Our target is a ZP domain-containing protein from a Lachnospiraceae bacterium, and the sequence used here may be just one domain of it.

Target sequence: MGAIRERDNRIDVICQHNRDRTIMPIKIRLTDEYGELQTYMILAYKDLSGQKDYTLPNGILVRGHIRTFECRISVFGTERLIRIAYNADDNIWRIVGV

The site lay mostly on beta strands, and the binder that approached it was a nanobody of 124 residues.

Starting nanobody: QVQLVESGGGLVQAGGSLKVSCAASGRVGSINLMAWFRQAPGKEREFVSGIRRDGGTLYADSVKGRFTISRDNTKNTVSLQMDSLKPEDTAVYYCAASTWYLYVRLDESAFDYWGQGTQVTVSS

Computed backbone of the complex, before any changes:
Amino acid sequence: MGAIRERDNRIDVICQHNRDRTIMPIKIRLTDEYGELQTYMILAYKDLSGQKDYTLPNGILVRGHIRTFECRISVFGTERLIRIAYNADDNIWRIVGV
Amino acid sequence: QVQLVESGGGLVQAGGSLKVSCAASGRVGSINLMAWFRQAPGKEREFVSGIRRDGGTLYADSVKGRFTISRDNTKNTVSLQMDSLKPEDTAVYYCAASTWYLYVRLDESAFDYWGQGTQVTVSS
Repeated sequence: MGAIRERDNRIDVICQHNRDRTIMPIKIRLTDEYGELQTYMILAYKDLSGQKDYTLPNGILVRGHIRTFECRISVFGTERLIRIAYNADDNIWRIVGV
Repeated sequence: QVQLVESGGGLVQAGGSLKVSCAASGRVGSINLMAWFRQAPGKEREFVSGIRRDGGTLYADSVKGRFTISRDNTKNTVSLQMDSLKPEDTAVYYCAASTWYLYVRLDESAFDYWGQGTQVTVSS
């Protein structure tokens, strides 16, 4: 049984870490609905990281020290909006909303 | 909410120069790119030049080397210095702003706020 397996919202991100400590997300890689790893280009982003702690509509708490980005991505030519977060303590990126 | 106000348009002879300016007010801290578009009669609105928050500049090929965009962050004002003007530069020039950091797509759909436009007319 897969009772101890939970869906993992961890993703891979190619990003640029600038000298002024800002982060620019460039590409994401995630598992699609068919179970295949796919890489998507980020077309545009907003940096939401300066906000205080808040709870997303899906119930996830986002702490102020976590870097959060709203991203417009290209999925086979179709633009999609996602929200991703980077935790500098463990260097993990996660999808935190759509 | 951001408001954009253009100024500085007018009539100038071919080969002359003109400077247009755009003042931004309201919640300007959310702006990552300010840009100029233009629309000639019977044509679609086209990108002319832009300047990012970090100072990076962008130019359409048709104006590269003749137009210079600059920004004064203390006044939230973007200016476009237009030199060596040609009759084909005649258009309404619009200031636009985007709250997104844009990697691609500099068409008008990527911009959240627009000014009213200022007429630039270049006589032959």

We number both chains sequentially, with no antibody scheme. The site included the target's Met24 to Ile26, Met41 to Lys46, Glu70 to Arg72, Glu79 and Leu81. All structures and outcomes here were computed, and none was checked by experiment.

At the start, the nanobody engaged through its CDR3 loop. Its Trp100 lay against the target's Ala44 to Lys46, Glu70 to Arg72, and Leu81. Its Tyr101 and Tyr103 made backbone hydrogen bonds with the target's Tyr45 and Leu43 respectively, much as paired strands do. Its Val104 touched Leu43, and its Arg105 formed a salt bridge with Glu79. This design was our first lead.

## Variant 1: positions 100, 103 and 104

W100Y+Y103F+V104K ranked about level with the current lead. The binder's Tyr100 lost the target's Cys71 and Leu81 but hydrogen-bonded to Glu70. Phe103, having no hydroxyl, gave up the bond to the target's Pro25 backbone, along with packing on Pro25 and Ile26. Lys104 leaned on Leu43 as valine had. Gains and losses may have cancelled, and we kept the starting design.

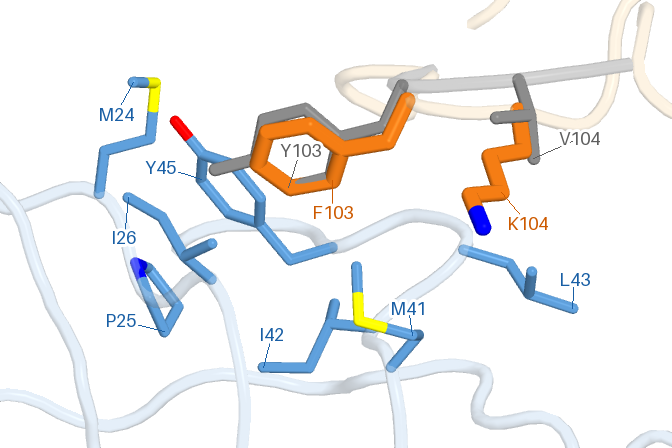
Y103F and V104K near the target's Met24, Pro25, Ile42 and Leu43, with old side chains in gray, new ones in orange and target residues in blue. Only one of the repeated predictions is pictured each time, with dashes for its possible hydrogen bonds; a bond that most other predictions lack is treated as absent in the text.

## Variant 2: aspartate at 101

With Y101D+Y103F, computed binding went down sharply, and no reliable pose emerged. The binder's Tyr101 had rested on the target's Met24 and Tyr45. A short, charged aspartate would cover that greasy surface poorly, though the change at 103 may have contributed.

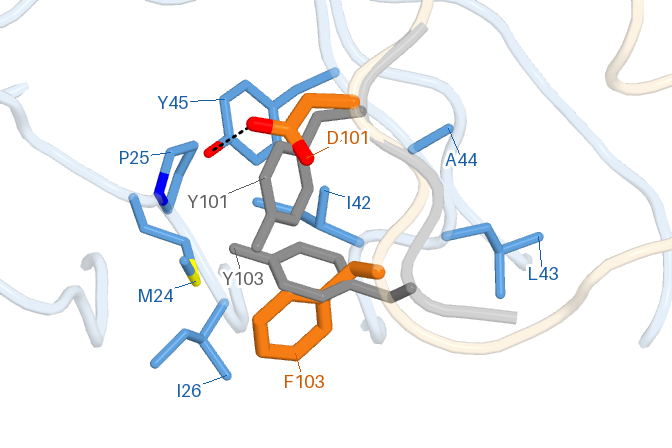
Y103F and Y101D beside the target's Met24, Leu43 and Tyr45.

## Variant 3: arginine at 101, leucine at 104

Y101R+Y103F+V104L ranked far worse. The complex could not be modelled with confidence, so there were no new contacts to read. The substitutions altered the binder's packing on the target's Met24, Tyr45 and Leu43 all at once, perhaps more than the loop could absorb.

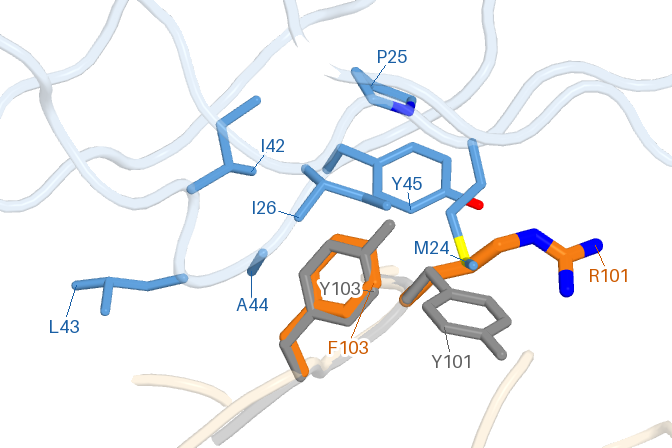
Y103F and Y101R with the target's Met24, Ile42 and Tyr45.

## Variant 4: positions 101, 103 and 112

The predicted effect of Y101R+Y103F+D112E was strongly negative, again without a trustworthy pose. The binder's Asp112 had made no lasting contact, so suspicion fell on the pair shared with the previous variant, which replaced both tyrosines facing the target's Met24 and Tyr45.

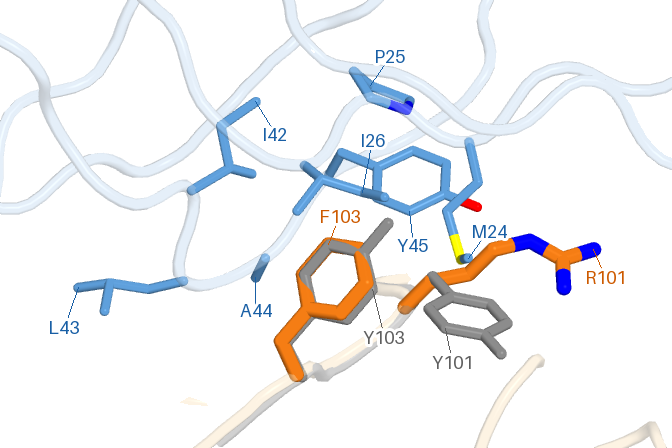
Y103F and Y101R by the target's Met24, Pro25 and Tyr45.

## Variant 5: positions 101 and 110

Y101Q+A110L was far inferior by the score and gave no dependable pose. The binder's Ala110 had lacked a steady contact, whereas Tyr101 had covered the target's Met24 and Tyr45. Trading that ring for a polar amide was the likelier cost in this setting.

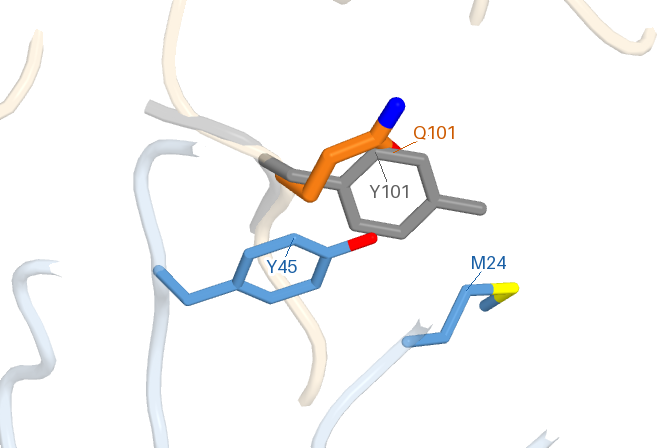
Y101Q next to the target's Met24 and Tyr45.

## Variant 6: positions 99, 101 and 103

Under T99K+Y101S+Y103R, the modelled interface deteriorated badly, leaving the placement uncertain. The binder's Thr99 had grazed the target's Lys46, so lysine there risked repulsion. Serine and arginine also removed both rings from the largely hydrophobic surface around the target's Met24 and Tyr45. Any of these could have mattered.

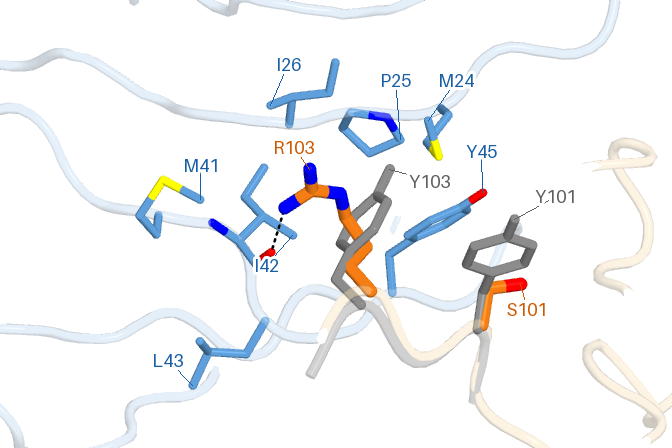
Y103R and Y101S near the target's Met24, Ile42 and Tyr45.

## Variant 7: the three aromatic positions

W100S+Y101F+Y103V ranked far below the current lead, with no credible pose. Serine could hardly span the surface that the binder's Trp100 had covered, from the target's Ala44 to Leu81, and valine shortened the reach of position 103. Keeping a ring at 101 was evidently not enough.

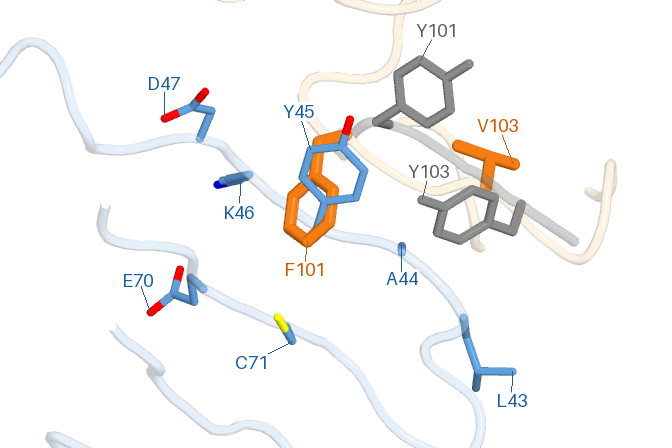
Y103V and Y101F, with the variant laid onto the earlier design's pose and the target's Leu43, Tyr45 and Lys46 drawn.

## Variant 8: positions 101 and 107

Y101W+D107R ranked better. The binder's Trp101 kept tyrosine's packing on the target's Met24 and Tyr45 and the backbone bond to Tyr45, and its larger ring may have covered them more fully. Position 107 had no steady contact before or after, while the binder's Arg105 gained packing on Leu43. We could not divide the credit, and both substitutions went forward in the new lead.

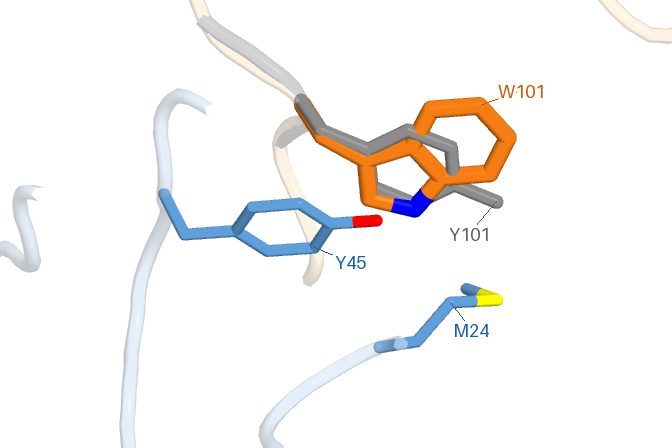
Y101W against the target's Met24 and Tyr45.

## Variant 9: positions 102, 104 and 105

Computed binding went down with L102M+V104D+R105K. The binder's Met102 settled on the target's Ala44, which leucine had only brushed. But Asp104 and Lys105 both lost Leu43, and the salt bridge to the target's Glu79 disappeared. Those losses probably outweighed the gain.

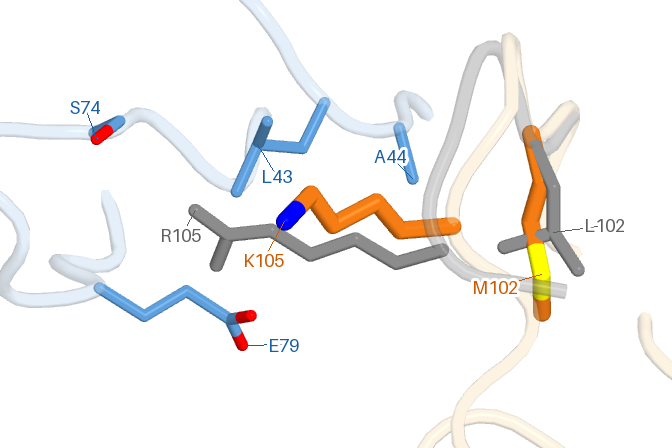
L102M and R105K with the target's Leu43, Ala44 and Glu79.

## Variant 10: positions 103, 110 and 112

With Y103L+A110L+D112E, the modelled interface improved. The binder's Leu103 kept the target's Ile42 and Tyr45 and the backbone bond to Leu43, while giving up Met24 to Ile26 and the packing on Leu43. Meanwhile, two previously idle positions engaged: Leu110 packed on the target's Arg72, and Glu112, one carbon longer than aspartate, formed a salt bridge with Lys46.

That wider footprint plausibly paid for the smaller side chain at 103. Notice that A110L and D112E had each appeared in a much poorer variant, so context mattered. All three substitutions were carried into the new lead.

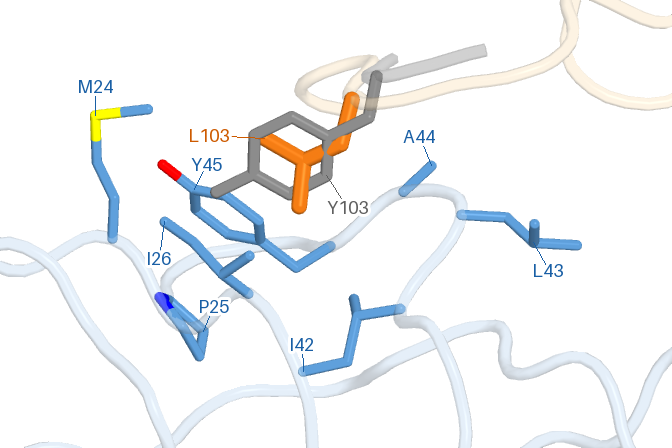
Y103L among the target's Met24, Ile42, Leu43 and Tyr45.

## Variant 11: positions 32 and 101

N32Q+W101R left computed binding essentially unchanged. The binder's position 32, in CDR1, had no steady contact either way. Arg101 kept the packing and backbone bond with the target's Tyr45 and lost Met24, which the binder's Leu103 picked up. Arginine had accompanied lost poses earlier, so perhaps this broader interface was more forgiving. The current lead stayed.

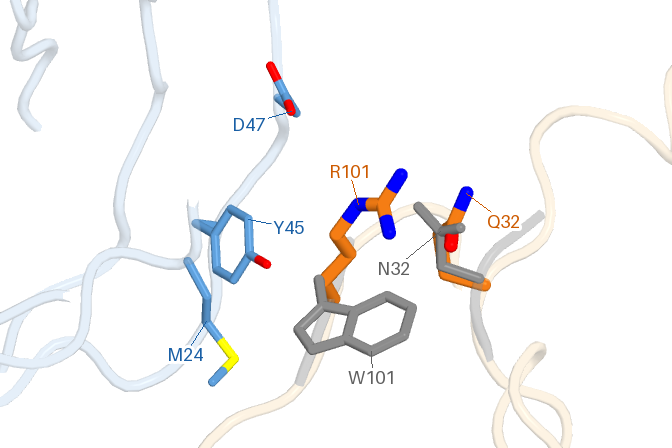
W101R and N32Q with the target's Met24, Tyr45 and Asp47.

## Variant 12: positions 57, 101 and 106

T57I+W101R+L106T ranked much worse. The binder's Arg101 and Leu103 behaved as in the previous variant, but Leu110 lost the target's Arg72. Neither position 57, in CDR2, nor 106 held a steady contact before or after, so they may have acted indirectly, through the shape of the loop.

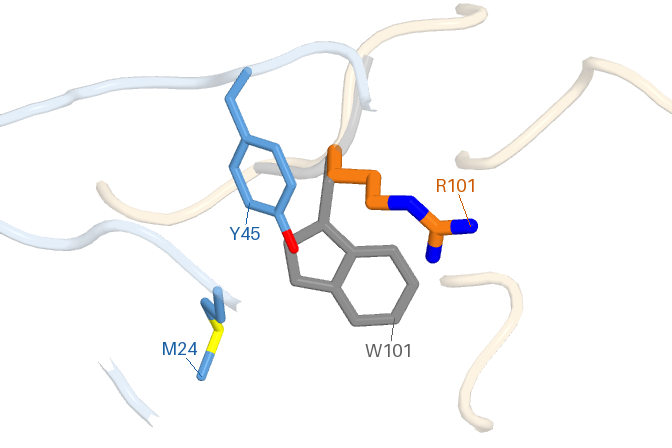
W101R beside the target's Met24 and Tyr45.

## Variant 13: positions 99, 102 and 103

The predicted effect of T99I+L102N+L103G was heavily negative, and no convincing pose remained. In the current lead, the binder's Thr99 hydrogen-bonded to the target's Lys46, which isoleucine's side chain cannot do. Asparagine made the lightly touching position 102 polar. Glycine removed the side chain that lay on the target's Ile42 and Tyr45 and probably loosened the backbone.

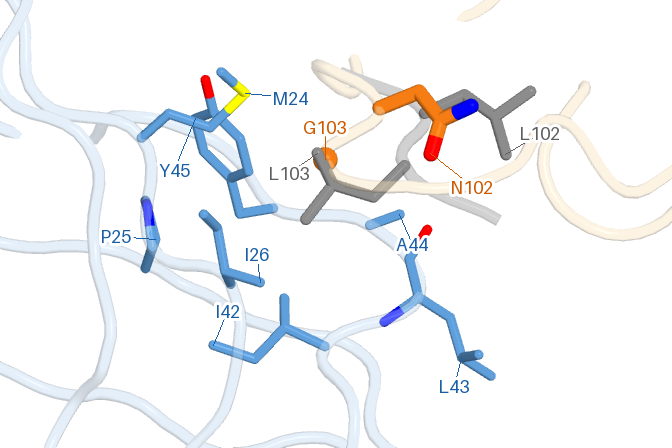
L103G and L102N near the target's Ile42, Leu43, Ala44 and Tyr45.

## Variant 14: positions 99, 103 and 110

T99S+L103M+L110E was markedly inferior by the score. Yet the binder's Ser99 kept the bond to the target's Lys46, Met103 added packing on Met24 and Leu43, and salt bridges formed from Glu110 to Arg72 and from Arg105 to Glu79. The visible loss was that the binder's Trp100 left Cys71 and Arg72. Glutamate may have drawn Arg72 away from the ring, and the extra contacts did not compensate.

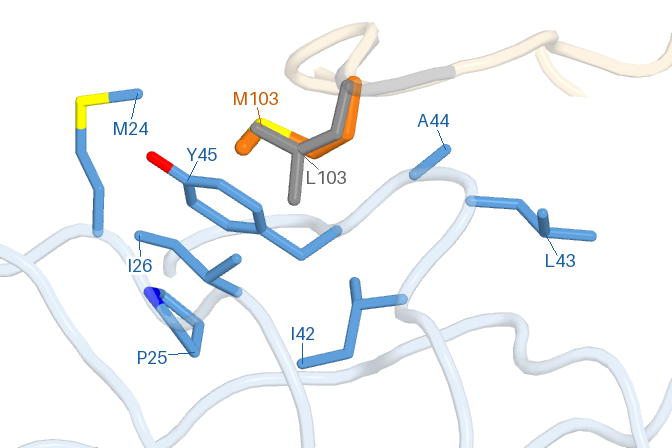
L103M with the target's Met24, Ile42, Leu43 and Tyr45.

## Variant 15: positions 99, 103 and 107

Computed binding fell steeply with T99A+L103V+R107H. The binder's Ala99 lost the hydrogen bond to the target's Lys46, and His107 lost arginine's faint touch on Glu79. Val103 kept leucine's contacts and added packing on Leu43. The missing hydroxyl at 99 was a plausible cause, although no variant isolated it.

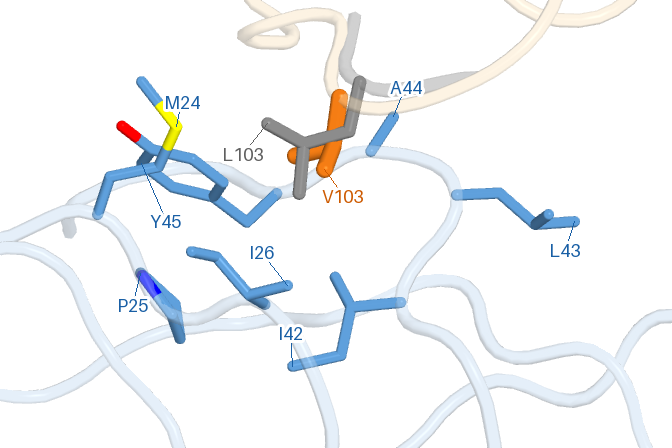
L103V by the target's Ile42, Leu43 and Tyr45.

## Variant 16: positions 100, 103 and 109

W100N+L103V+S109T ranked far worse and could not be placed reliably. The binder's Ser109 had only skimmed the target's Arg72 and Glu79, and valine at 103 had allowed a pose in the previous variant. That pointed toward Trp100, whose broad contact with the target a small amide was unlikely to replace.

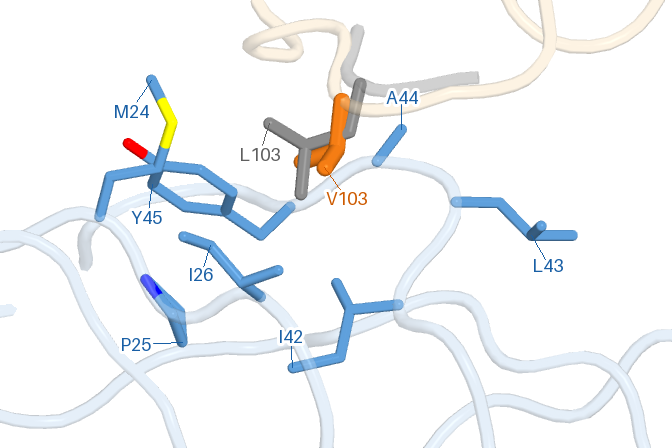
L103V with the target's Met24, Ile42 and Tyr45.

## Variant 17: positions 34 and 101

M34T+W101R came out roughly even by the score. The binder's position 34, in CDR1, made no steady contact with either side chain. Once more, Arg101 held the target's Tyr45 while Leu103 took over Met24, which may explain the tolerance. We retained the current lead.

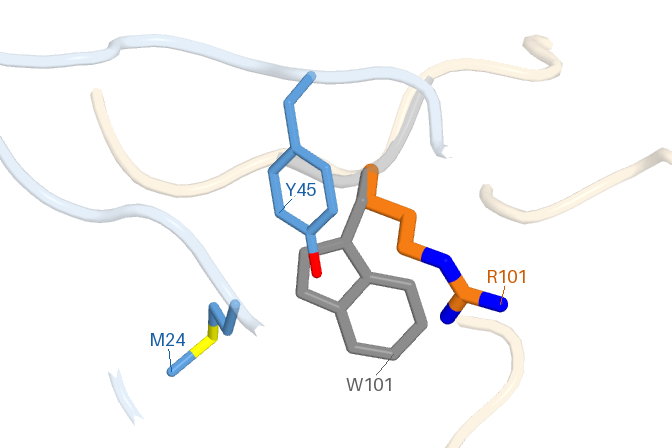
W101R alongside the target's Met24 and Tyr45.

## Variant 18: positions 102, 107 and 110

The modelled interface deteriorated greatly with L102F+R107E+L110F. The binder's Phe102 only brushed the target's Leu43 and Ala44, and Phe110 packed on Arg72, both as leucine had. Glu107 lost the slight contact with the target's Glu79 and might have been repelled by it. The contacts alone did not explain so large a drop.

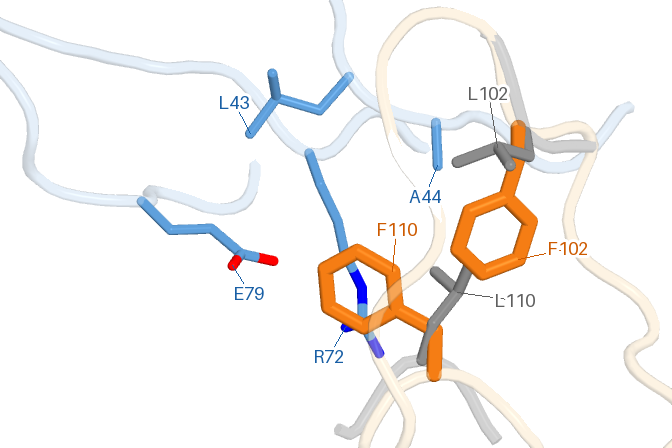
L110F and L102F near the target's Leu43, Ala44, Arg72 and Glu79.

## Variant 19: positions 101 and 111

W101R+F111Y ranked worse. The binder's Arg101 again kept the target's Tyr45 and lost Met24, while Leu102 gained Ala44 and Leu103 gained Met24 and Leu43. Position 111 had no steady contact before or after, but the neighboring Glu112 lost its salt bridge to the target's Lys46. Since W101R had been tolerated elsewhere, the added hydroxyl at 111 may have shifted this end of the loop.

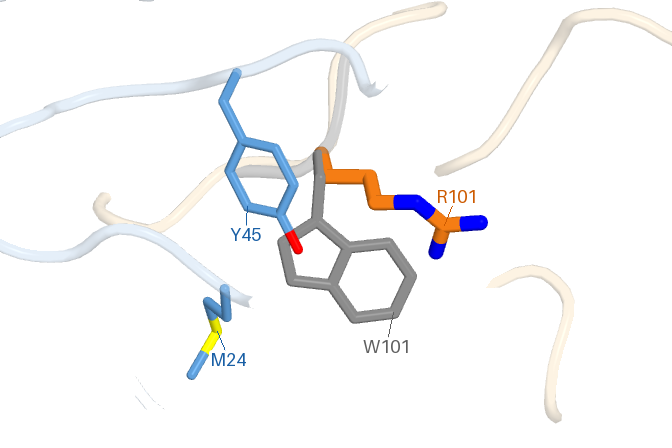
W101R facing the target's Met24 and Tyr45.

## What this target wants

The best design overall was variant 10, carrying Y101W+Y103L+D107R+A110L+D112E. It ranked far better than the start, and its interface was predicted with confidence.

Final nanobody: QVQLVESGGGLVQAGGSLKVSCAASGRVGSINLMAWFRQAPGKEREFVSGIRRDGGTLYADSVKGRFTISRDNTKNTVSLQMDSLKPEDTAVYYCAASTWWLLVRLRESLFEYWGQGTQVTVSS

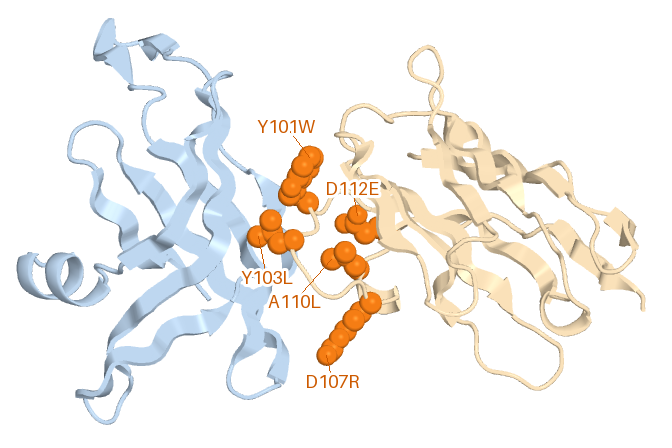
The whole final complex, with the target in pale blue, the binder in pale orange and the side chains that differ from the start as orange spheres.

The predictions favored a CDR3 paired along the target's strand, with backbone bonds from the binder's 101 to Tyr45 and from 103 and 104 to Leu43. Position 100 called for a large aromatic, tryptophan or possibly tyrosine, spread between the target's Ala44 and Arg72. Position 101 suited tryptophan over the target's Met24 and Tyr45, with arginine tolerated in some settings where Leu103 covered Met24. Leucine at 103 and valine at 104 supplied nonpolar packing on the target's Ile42, Tyr45 and Leu43.

Around that core, the models favored the binder's Thr99 and Glu112 as polar partners for the target's Lys46, and Leu110 against Arg72. Arg107 came along with an improvement, though its own role remained unclear.

Most substitutions came in groups, so the warnings were tentative. The predictions disfavored small polar residues at the binder's 100 or 101, glycine at 103, loss of the hydroxyl at 99, and acids at 104, 107 or 110. They also argued against treating noncontact loop positions such as 106 and 111 as free to change, or adding a salt bridge at the expense of Trp100's packing.